The target is a bacterial oxidoreductase of the short-chain dehydrogenase/reductase (SDR) family. Its binding site combines an exposed strand edge with loops and helices bearing aromatic and positively charged side chains.

Target sequence: MKYAMITGATGGIGYELARVFCREGCGVVIVSSDSERLENTKRKLEKEFGAAVTAYEQDLSLPGAAVSVYSRVKADGITPDVLVNNAGFGLAGAADNIDFEHEERMMVLNMISLSQLTRLALTDMYERRSGKILNVSSIGGFQPGPYTASYFAGKAFVTSYSRAVRFEARKKNIDVCILCPGATRTGFFRKEGTETPSNAMDPETTARYAYRQLMKNREFIIPGFLNRIMVQFPVRLKMVYVARSKAPEAATR

Starting minibinder, 67 residues: MKVEVYDEDGDKIMEADNKGGKKWVRFDDDVDVGDNLSLNAIMKSKDKKEKIRKLSRESKKYKIKIL

Predicted structure:
């Protein structure tokens, strides 16, 4: 049986990716810091698909956590055939306002744990000369993000790191792909009936698209036609757009 | 003041804090950037509690918790 290891699998795109892998006949290894949601996710996947689901509680925002959880997975006799690095969160605010401890944890989760899990999985995949890695970045990883500086920098890290690793891994028959989604949860502050931006996709559609593109070994997986166009715009123009959308109301006039 | 936002499945998707007068928002990767900035702006206003309560009453999709 093939196994997919998925971080951040208890909701959103991560959960929907877990559903796709289960539908395709894979066992799944799910990792989350929330034990109740992790157990609930395991039960839902088992009930819907009859799938082999193995759950690991681990806070990947802590140093050393990636090594620890991967070791536990291997000690249980599982070597992932697919790794999905999806766990992450963002921080918005002026750079001097961001809480130091939250920023450090975001950097560990989004950059360090992603790269460590990638390296650990890559070692096993190189030995077998088979495997796939899907690293979740963002369309925000293509330019700096005013008022989200460390978050966008972290997504740029994921993109750059994954491209370099993909180049190295090609000769060993390992696929490394970068998922660059746009927003999938929109309209929180908008009244009902306000048009949703055309670049917004629901998590299920995003996950199905990502799976298809991963199986084709596409380097960049950018769900949504408009998002694929927008990433081509000049960096300066995108930075101004991001600044206007992310600046506090008092700061933007 | 601390505010938490939950989706229909009960998952926390945003969190806002005004610790020591420094305002920031934590958000899940797939939450719209405009939404987290709107929450940040509300947290800066002097009538933020009333604005948050209004949003909580008007929202059909999200649950808002004030801590």
């Amino acid at each position: 049986m093939k196994y997919a290891m998925i971080t951040g699998a208890t909701g959103g795109i991560g959960y929907e990716l877990a559903r796709v892998f289960c539908r395709e006949g894979c066992g799944v290894v799910i990792v989350s810091s929330d034990s109740e949601r992790l157990e609930n996710t395991k039960r839902k996947l088992e009930k819907e698909f009859g799938a082999a689901v193995t759950a690991y509680e681990q806070d990947l925002s802590l140093p050393g956590a990636a090594v620890s959880v991967y070791s536990r997975v291997k000690a249980d006799g599982i070597t992932p055939d697919v790794l999905v690095n999806n766990a992450g969160f963002g921080l918005a605010g002026a750079a001097d306002n961001i809480d130091f401890e939250h920023e450090e944890r975001m950097m560990v989760l989004n950059m360090i744990s992603l790269s460590q899990l990638t390296r650990l999985a890559l070692t096993d995949m190189y030995e077998r000369r088979s495997g796939k890695i899907l690293n979740v970045s963002s369309i925000g990883g293509f330019q700096p993000g005013p008022y989200t500086a460390s978050y966008f920098a972290g997504k740029a890290f994921v993109t750059s790191y994954s491209r370099a690793v993909r180049f190295e891994a090609r000769k060993k028959n390992i696929d490394v792909c970068i998922l660059c989604p746009g927003a999938t949860r929109t309209g929180f502050f908008r009244k009902e009936g306000t048009e949703t931006p055309s670049n917004a996709m629901d998590p299920e559609t995003t996950a199905r698209y990502a799976y298809r593109q991963l199986m084709k070994n596409r380097e960049f997986i950018i769900p949504g036609f408009l998002n694929r166009i927008m990433v081509q715009f000049p960096v300066r123009l995108k930075m101004v757009y991001v600044a206007r959308s992310k600046a506090p109301e008092a700061a933007t006039r | 003041m601390k505010v938490e936002v939950y989706d229909e499945d009960g998952d926390k998707i945003m969190e806002a804090d005004n610790k020591g007068g420094k305002k920031w928002v934590r958000f899940d990767d797939d939450v719209d950037v405009g939404d987290n900035l709107s929450l940040n702006a509300i947290m800066k206003s002097k009538d933020k509690k009333e604005k948050i309560r209004k949003l909580s009453r008007e929202s059909k999709k999200y649950k808002i918790k004030i801590l």

The binder's third strand pairs with the backbone of target G90 and A92. The aspartate-rich loop that follows meets target K155 and R185, while several nonpolar binder side chains gather around target F188 and F189. All structures and binding effects here are computed rather than measured, so they may be mistaken.

## Variant 1: N40L

N40L replaces an asparagine in the binder's first helix that only grazes target G93. Is this variant predicted to bind less or more avidly than the starting design?

More avidly, and it becomes the running best. The leucine settles against target G93. Glycine leaves its backbone exposed, and a nonpolar side chain can probably cover that surface at less cost than an amide, which must give up hydrogen bonds to water.

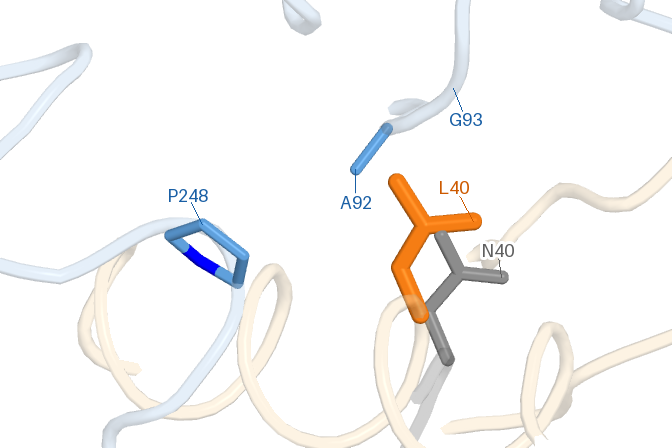
Binder edit N40L near target A92, G93 and P248, with the old side chain gray, the new one orange and target residues blue. Only one of the repeated predictions is pictured each time, with dashes for its possible hydrogen bonds; the text follows the consensus of the predictions, so the two can differ.

## Variant 2: K23R

Binder K23 sits in the loop before the third strand, in light contact with target G93 and N97. Is K23R bad news for predicted binding?

No, the news is neutral, and the running best keeps K23. Arginine brushes the same residues, along with target A92. Exchanging one long, positive side chain for another seems to matter little where neither is closely engaged.

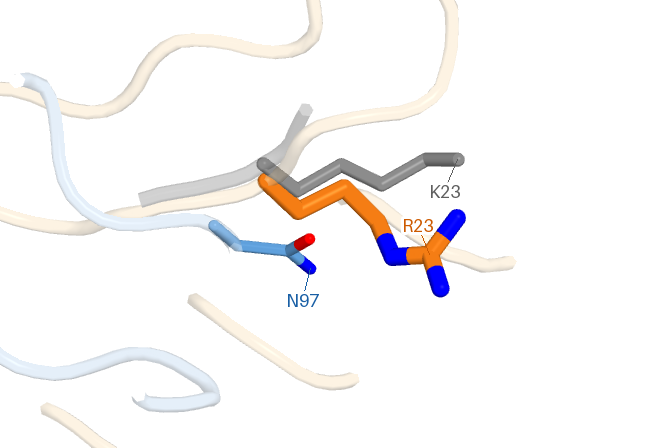
Binder edit K23R beside target N97.

## Variant 3: D29L

In the binder's acidic loop, D29 rests against target G88 and Y151, hydrogen-bonds to Y151 and forms a salt bridge with target K155. Could D29L give the binder a tighter modelled hold?

No, the predicted hold is far looser, so D29 stays. The variant cannot be placed reliably on the target, leaving its contacts unknown. Leucine resembles aspartate in shape but lacks its charge and side-chain oxygens, so it probably leaves the target's lysine and tyrosine without a polar partner.

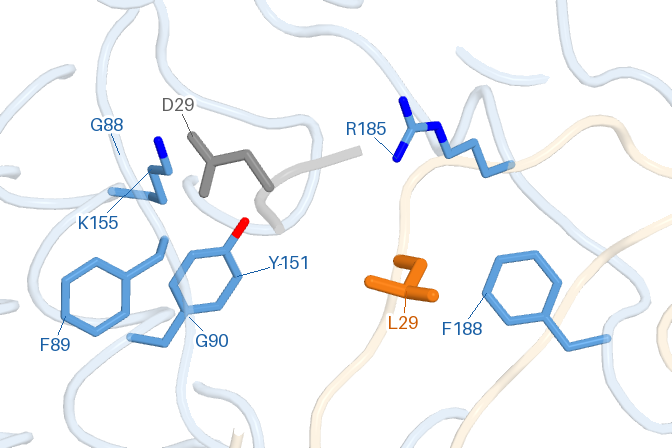
Binder edit D29L, laid onto the earlier design's pose, near target G88, Y151 and K155.

## Variant 4: K22S/K23Y

K22S/K23Y replaces two lysines in a binder loop: K22 lies against target N97, and K23 skims target G93 and N97. True or false: this pair is expected to cost some binding.

True; predicted binding falls, and neither edit is kept. Binder Y23 makes a backbone hydrogen bond with target N97, but the short S22 hardly reaches that residue. The lost packing may outweigh the new bond, though the effects of the two edits cannot be separated.

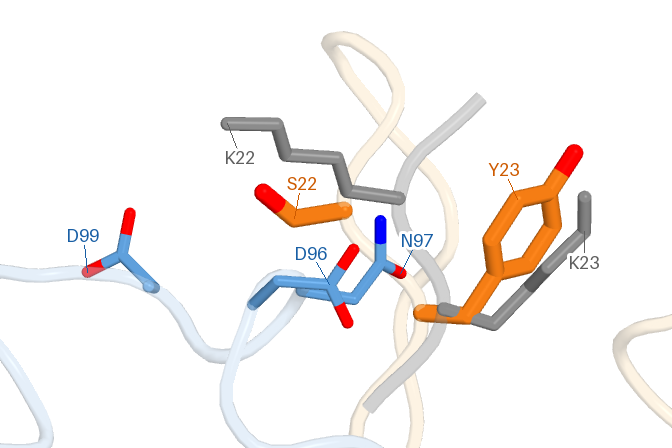
Binder edits K22S/K23Y near target D96, N97 and D99.

## Variant 5: G34E/L39W

In the binder's first helix, G34 makes faint contact with target K246, and L39 leans on target F189. Does G34E/L39W raise, lower or preserve computed binding?

It lowers it, and the running best stands. Binder E34 gains a salt bridge with target R190 and a hydrogen bond to target Y241, while W39 reaches both target F188 and F189. Other contacts shift too: binder L55 meets target F188 as binder M14 leaves it, binder D28 settles against target R185, and binder D32 loses its backbone bond to R185 and its contact with target T186. The added bulk of either edit may disturb the surrounding fit more than the new contacts repay.

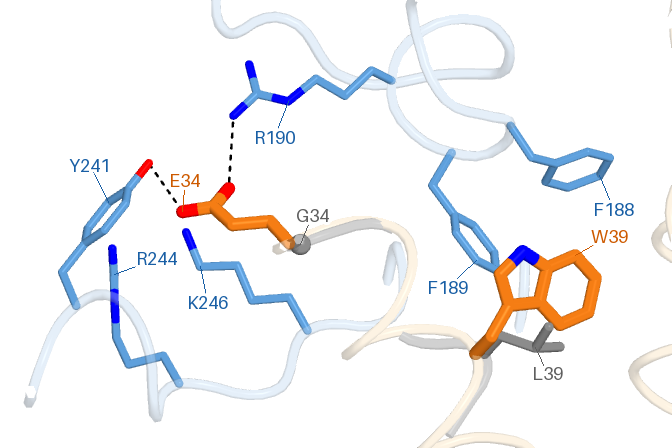
Binder edits G34E/L39W near target F188, F189, R190, Y241 and K246.

## Variant 6: D11Q

Binder D11, in the loop between the first two strands, lies against target R37 and forms a salt bridge with it. Does the D11Q variant gain or lose predicted affinity compared with the running best?

Neither; predicted affinity is about the same, and the edit is not adopted. Glutamine stays against R37 and hydrogen-bonds to it. A neutral polar contact apparently serves about as well as the charge pair.

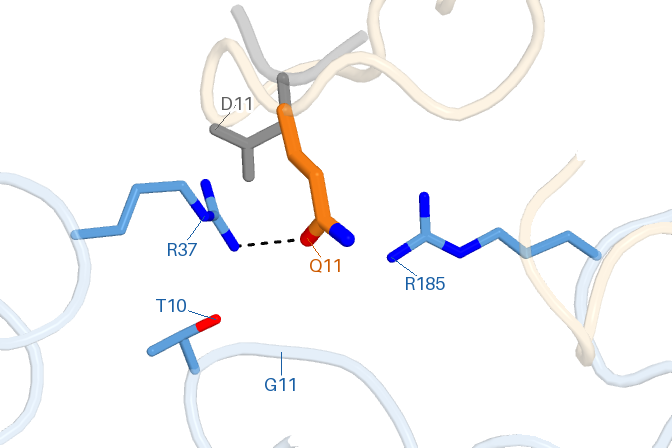
Binder edit D11Q near target T10, G11, R37 and R185.

## Variant 7: D30Y

Binder D30, in the acidic loop, makes backbone hydrogen bonds with target T184 and R185. It also forms a further hydrogen bond to T184 and a close salt bridge with R185. Would you expect the D30Y variant to bind less or more avidly than the running best?

Less avidly, according to the prediction, so D30 stays. The tyrosine instead contacts target I13, V136 and P181. Binder F27 picks up target T148, but binder D29 loses its backbone bond with target Y151, and binder V33 parts from target F152. The new nonpolar contacts seem a poor trade for the loop's polar network.

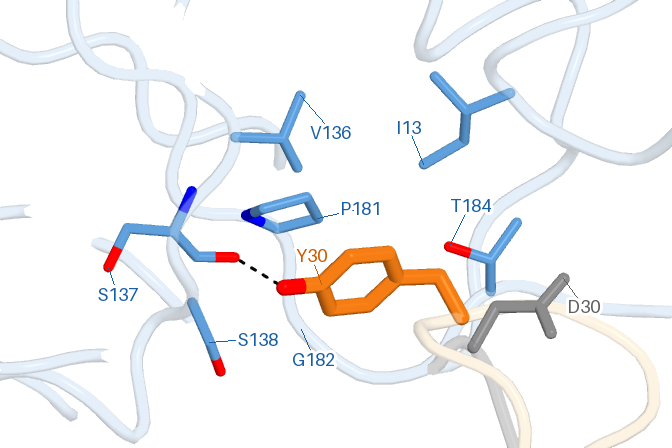
Binder edit D30Y near target I13, V136, P181 and T184.

## Variant 8: D30W/E58S

D30W/E58S changes the same binder aspartate, the partner of target T184 and R185, together with E58, which sits in the binder's second helix without lasting target contact. Is this pair bad news for modelled binding?

Yes, predicted binding suffers badly, and both edits are dropped. No dependable bound arrangement emerges. D30W is the likelier cause, since tyrosine also fares poorly there and tryptophan is bulkier still, but a contribution from E58S cannot be excluded.

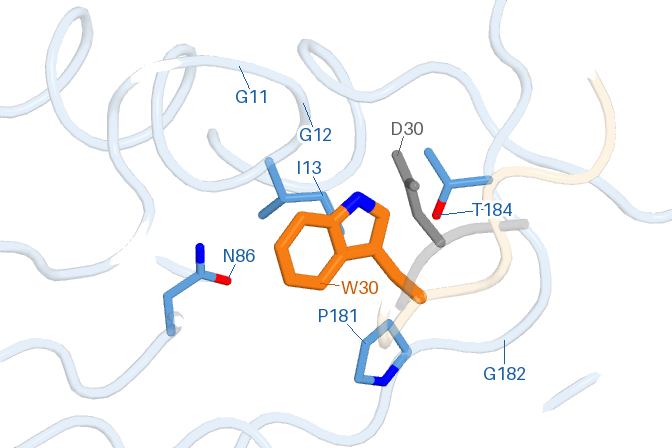
Binder edit D30W near target G12, I13, N86, P181 and T184.

## Variant 9: D32W/E58Y

Binder D32 nestles against target A183 and T186 and shares a backbone hydrogen bond with target R185, whereas binder E58 has no regular partner on the target. Could D32W/E58Y tighten the predicted hold?

No, the computed hold is much looser, and the running best is unchanged. The binder's position is too uncertain for contacts to be read. A large ring at position 32 may keep the acidic loop from seating against the target, although neither edit is tested alone.

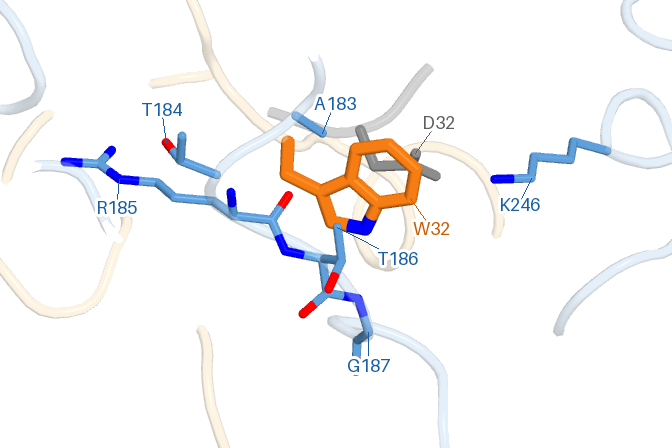
Binder edit D32W, laid onto the earlier design's pose, near target A183, R185 and T186.

## Variant 10: D11N

D11N puts a neutral amide of similar size in place of the binder loop aspartate that pairs with target R37. True or false: this is predicted to cost some binding.

False; modelled binding is retained, though the running best keeps D11. Asparagine touches R37 and hydrogen-bonds to it, as glutamine does. Together, the two amides suggest that this contact does not require a negative charge.

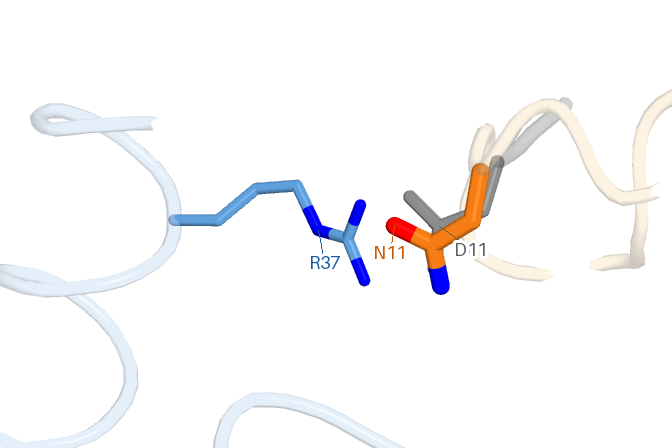
Binder edit D11N beside target R37.

## Variant 11: W24Y/R26D

On the binder's third strand, W24 covers target L91, I98, D99 and H102, and R26 lies along target F89 and L91. Indicate whether W24Y/R26D raises, lowers or preserves predicted binding.

It lowers it, and the pair is set aside. Both new residues keep the same neighbours, and Y24 adds a hydrogen bond to target H102, so the contacts alone do not explain the decline. The smaller side chains may bury less surface, or another negative charge may be unwelcome in an already acidic stretch of the binder.

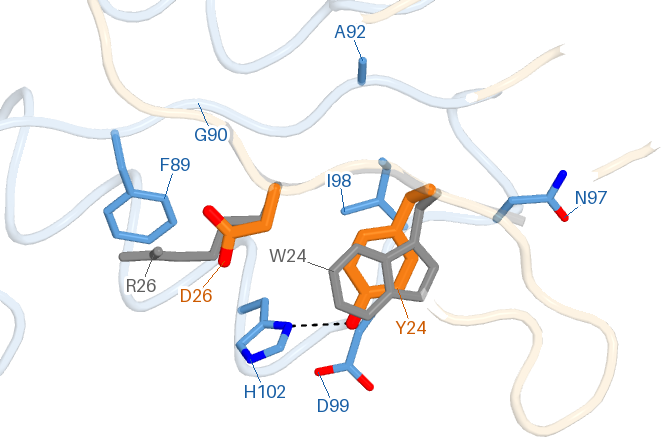
Binder edits W24Y/R26D near target F89, I98, D99 and H102.

## Variant 12: W24D

W24D changes only the binder tryptophan that spans target L91, I98, D99 and H102. Does this variant gain or lose computed affinity relative to the running best?

It loses predicted affinity, so W24 stays. Aspartate still touches target I98 and hydrogen-bonds to target H102 and the backbone of D99, while binder K23 gains a backbone bond with target N97. Contact with target L91 disappears, however. As with the Y24 variant, extra hydrogen bonding brings no net benefit, suggesting that this patch prefers broad nonpolar cover.

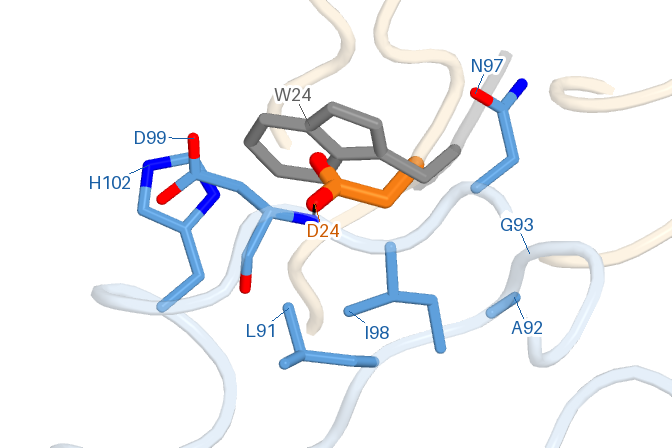
Binder edit W24D near target L91, N97, I98, D99 and H102.

## Variant 13: D17E/K23P

Binder D17, on the second strand, has no persistent target contact, and binder K23 only brushes target G93 and N97. Is the D17E/K23P variant modelled to bind less or more avidly than the running best?

More avidly, and both edits join N40L in the running best. The contacts offer no explanation: E17 finds no steady partner, and P23 touches the same residues just as lightly. Proline restricts the backbone and might prepare the third strand for pairing, which arginine and tyrosine would not do in the same way. Still, neither edit can be credited alone.

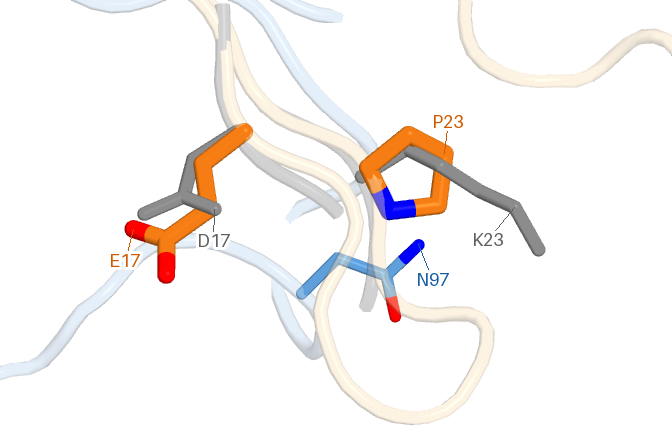
Binder edits D17E/K23P, shown with target N97.

## Variant 14: A41S

Binder A41 lies in the first helix and makes no sustained contact with the target. Is A41S bad news for expected binding?

No, the prediction is about level, and A41 is kept. Serine does not engage the target either. Binder D29 loses its packing against target Y151, with no evident cost. A small edit outside the contact surface appears easy to tolerate.

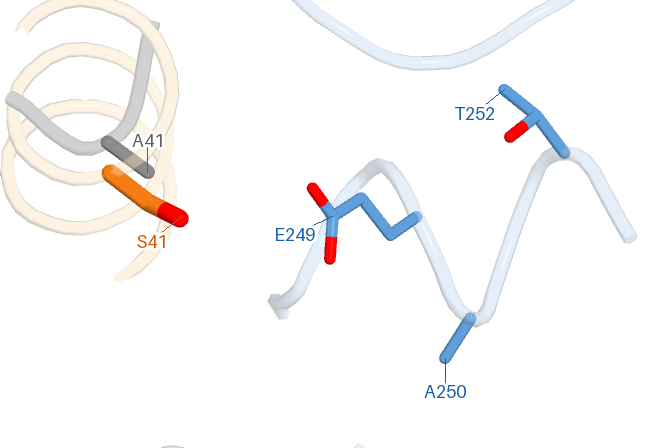
Binder edit A41S, shown with target E249, A250 and T252.

## Variant 15: N36A

Binder N36, also in the first helix, just reaches target A92. Could N36A give the binder a tighter predicted hold?

Yes, a far tighter one in the model, and the edit is carried forward. Alanine likewise only grazes A92. Elsewhere, binder D28 loses its salt bridge with target R185, binder D29 its packing against target Y151, and binder D30 a hydrogen bond to target T184, so the contacts do not account for the gain. Alanine favors helices much more than asparagine does, and it may steady this one while removing a poorly satisfied polar group.

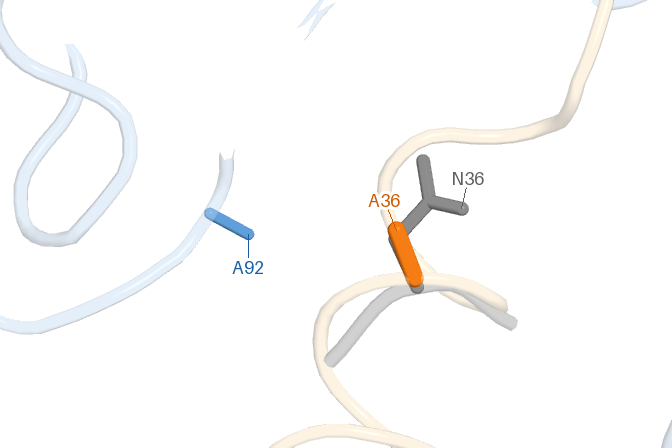
Binder edit N36A beside target A92.

## What the target wants

The best design overall carries D17E/K23P/N36A/N40L. It is predicted to bind far better than the start, with a confidently modelled interface.

Final sequence: MKVEVYDEDGDKIMEAENKGGKPWVRFDDDVDVGDALSLLAIMKSKDKKEKIRKLSRESKKYKIKIL

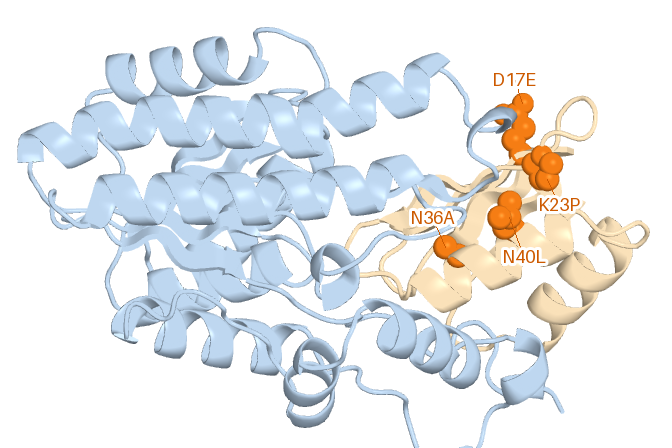
The whole final complex, with the target pale blue, the binder pale orange and side chains that differ from the start as orange spheres.

The predictions favor a binder that pairs with the target's strand edge, as binder V25 and F27 do with target A92 and G90, and that lays a broad aromatic side chain, W24, over target L91 and I98. They also favor small acidic residues at binder positions 29, 30 and 32, facing target Y151, K155 and the stretch from A183 to T186. Target F188 is covered by binder V5, M14, Y62 and I64, and target F189 by binder L39, I42 and L55, though most of these positions go untested.

In the binder's first helix, the predictions prefer nonpolar, helix-friendly residues to asparagine: alanine at 36 and leucine at 40. Binder E17 and P23 are favored as a pair, and position 11 accepts either aspartate or an amide opposite target R37.

The predictions argue against putting leucine or aromatic rings in place of those acidic-loop residues, shrinking binder W24, enlarging positions 34 and 39 together, or combining K22S with K23Y. Several of these variants form new contacts yet lose predicted binding, so each added contact should be weighed against the fit it disturbs.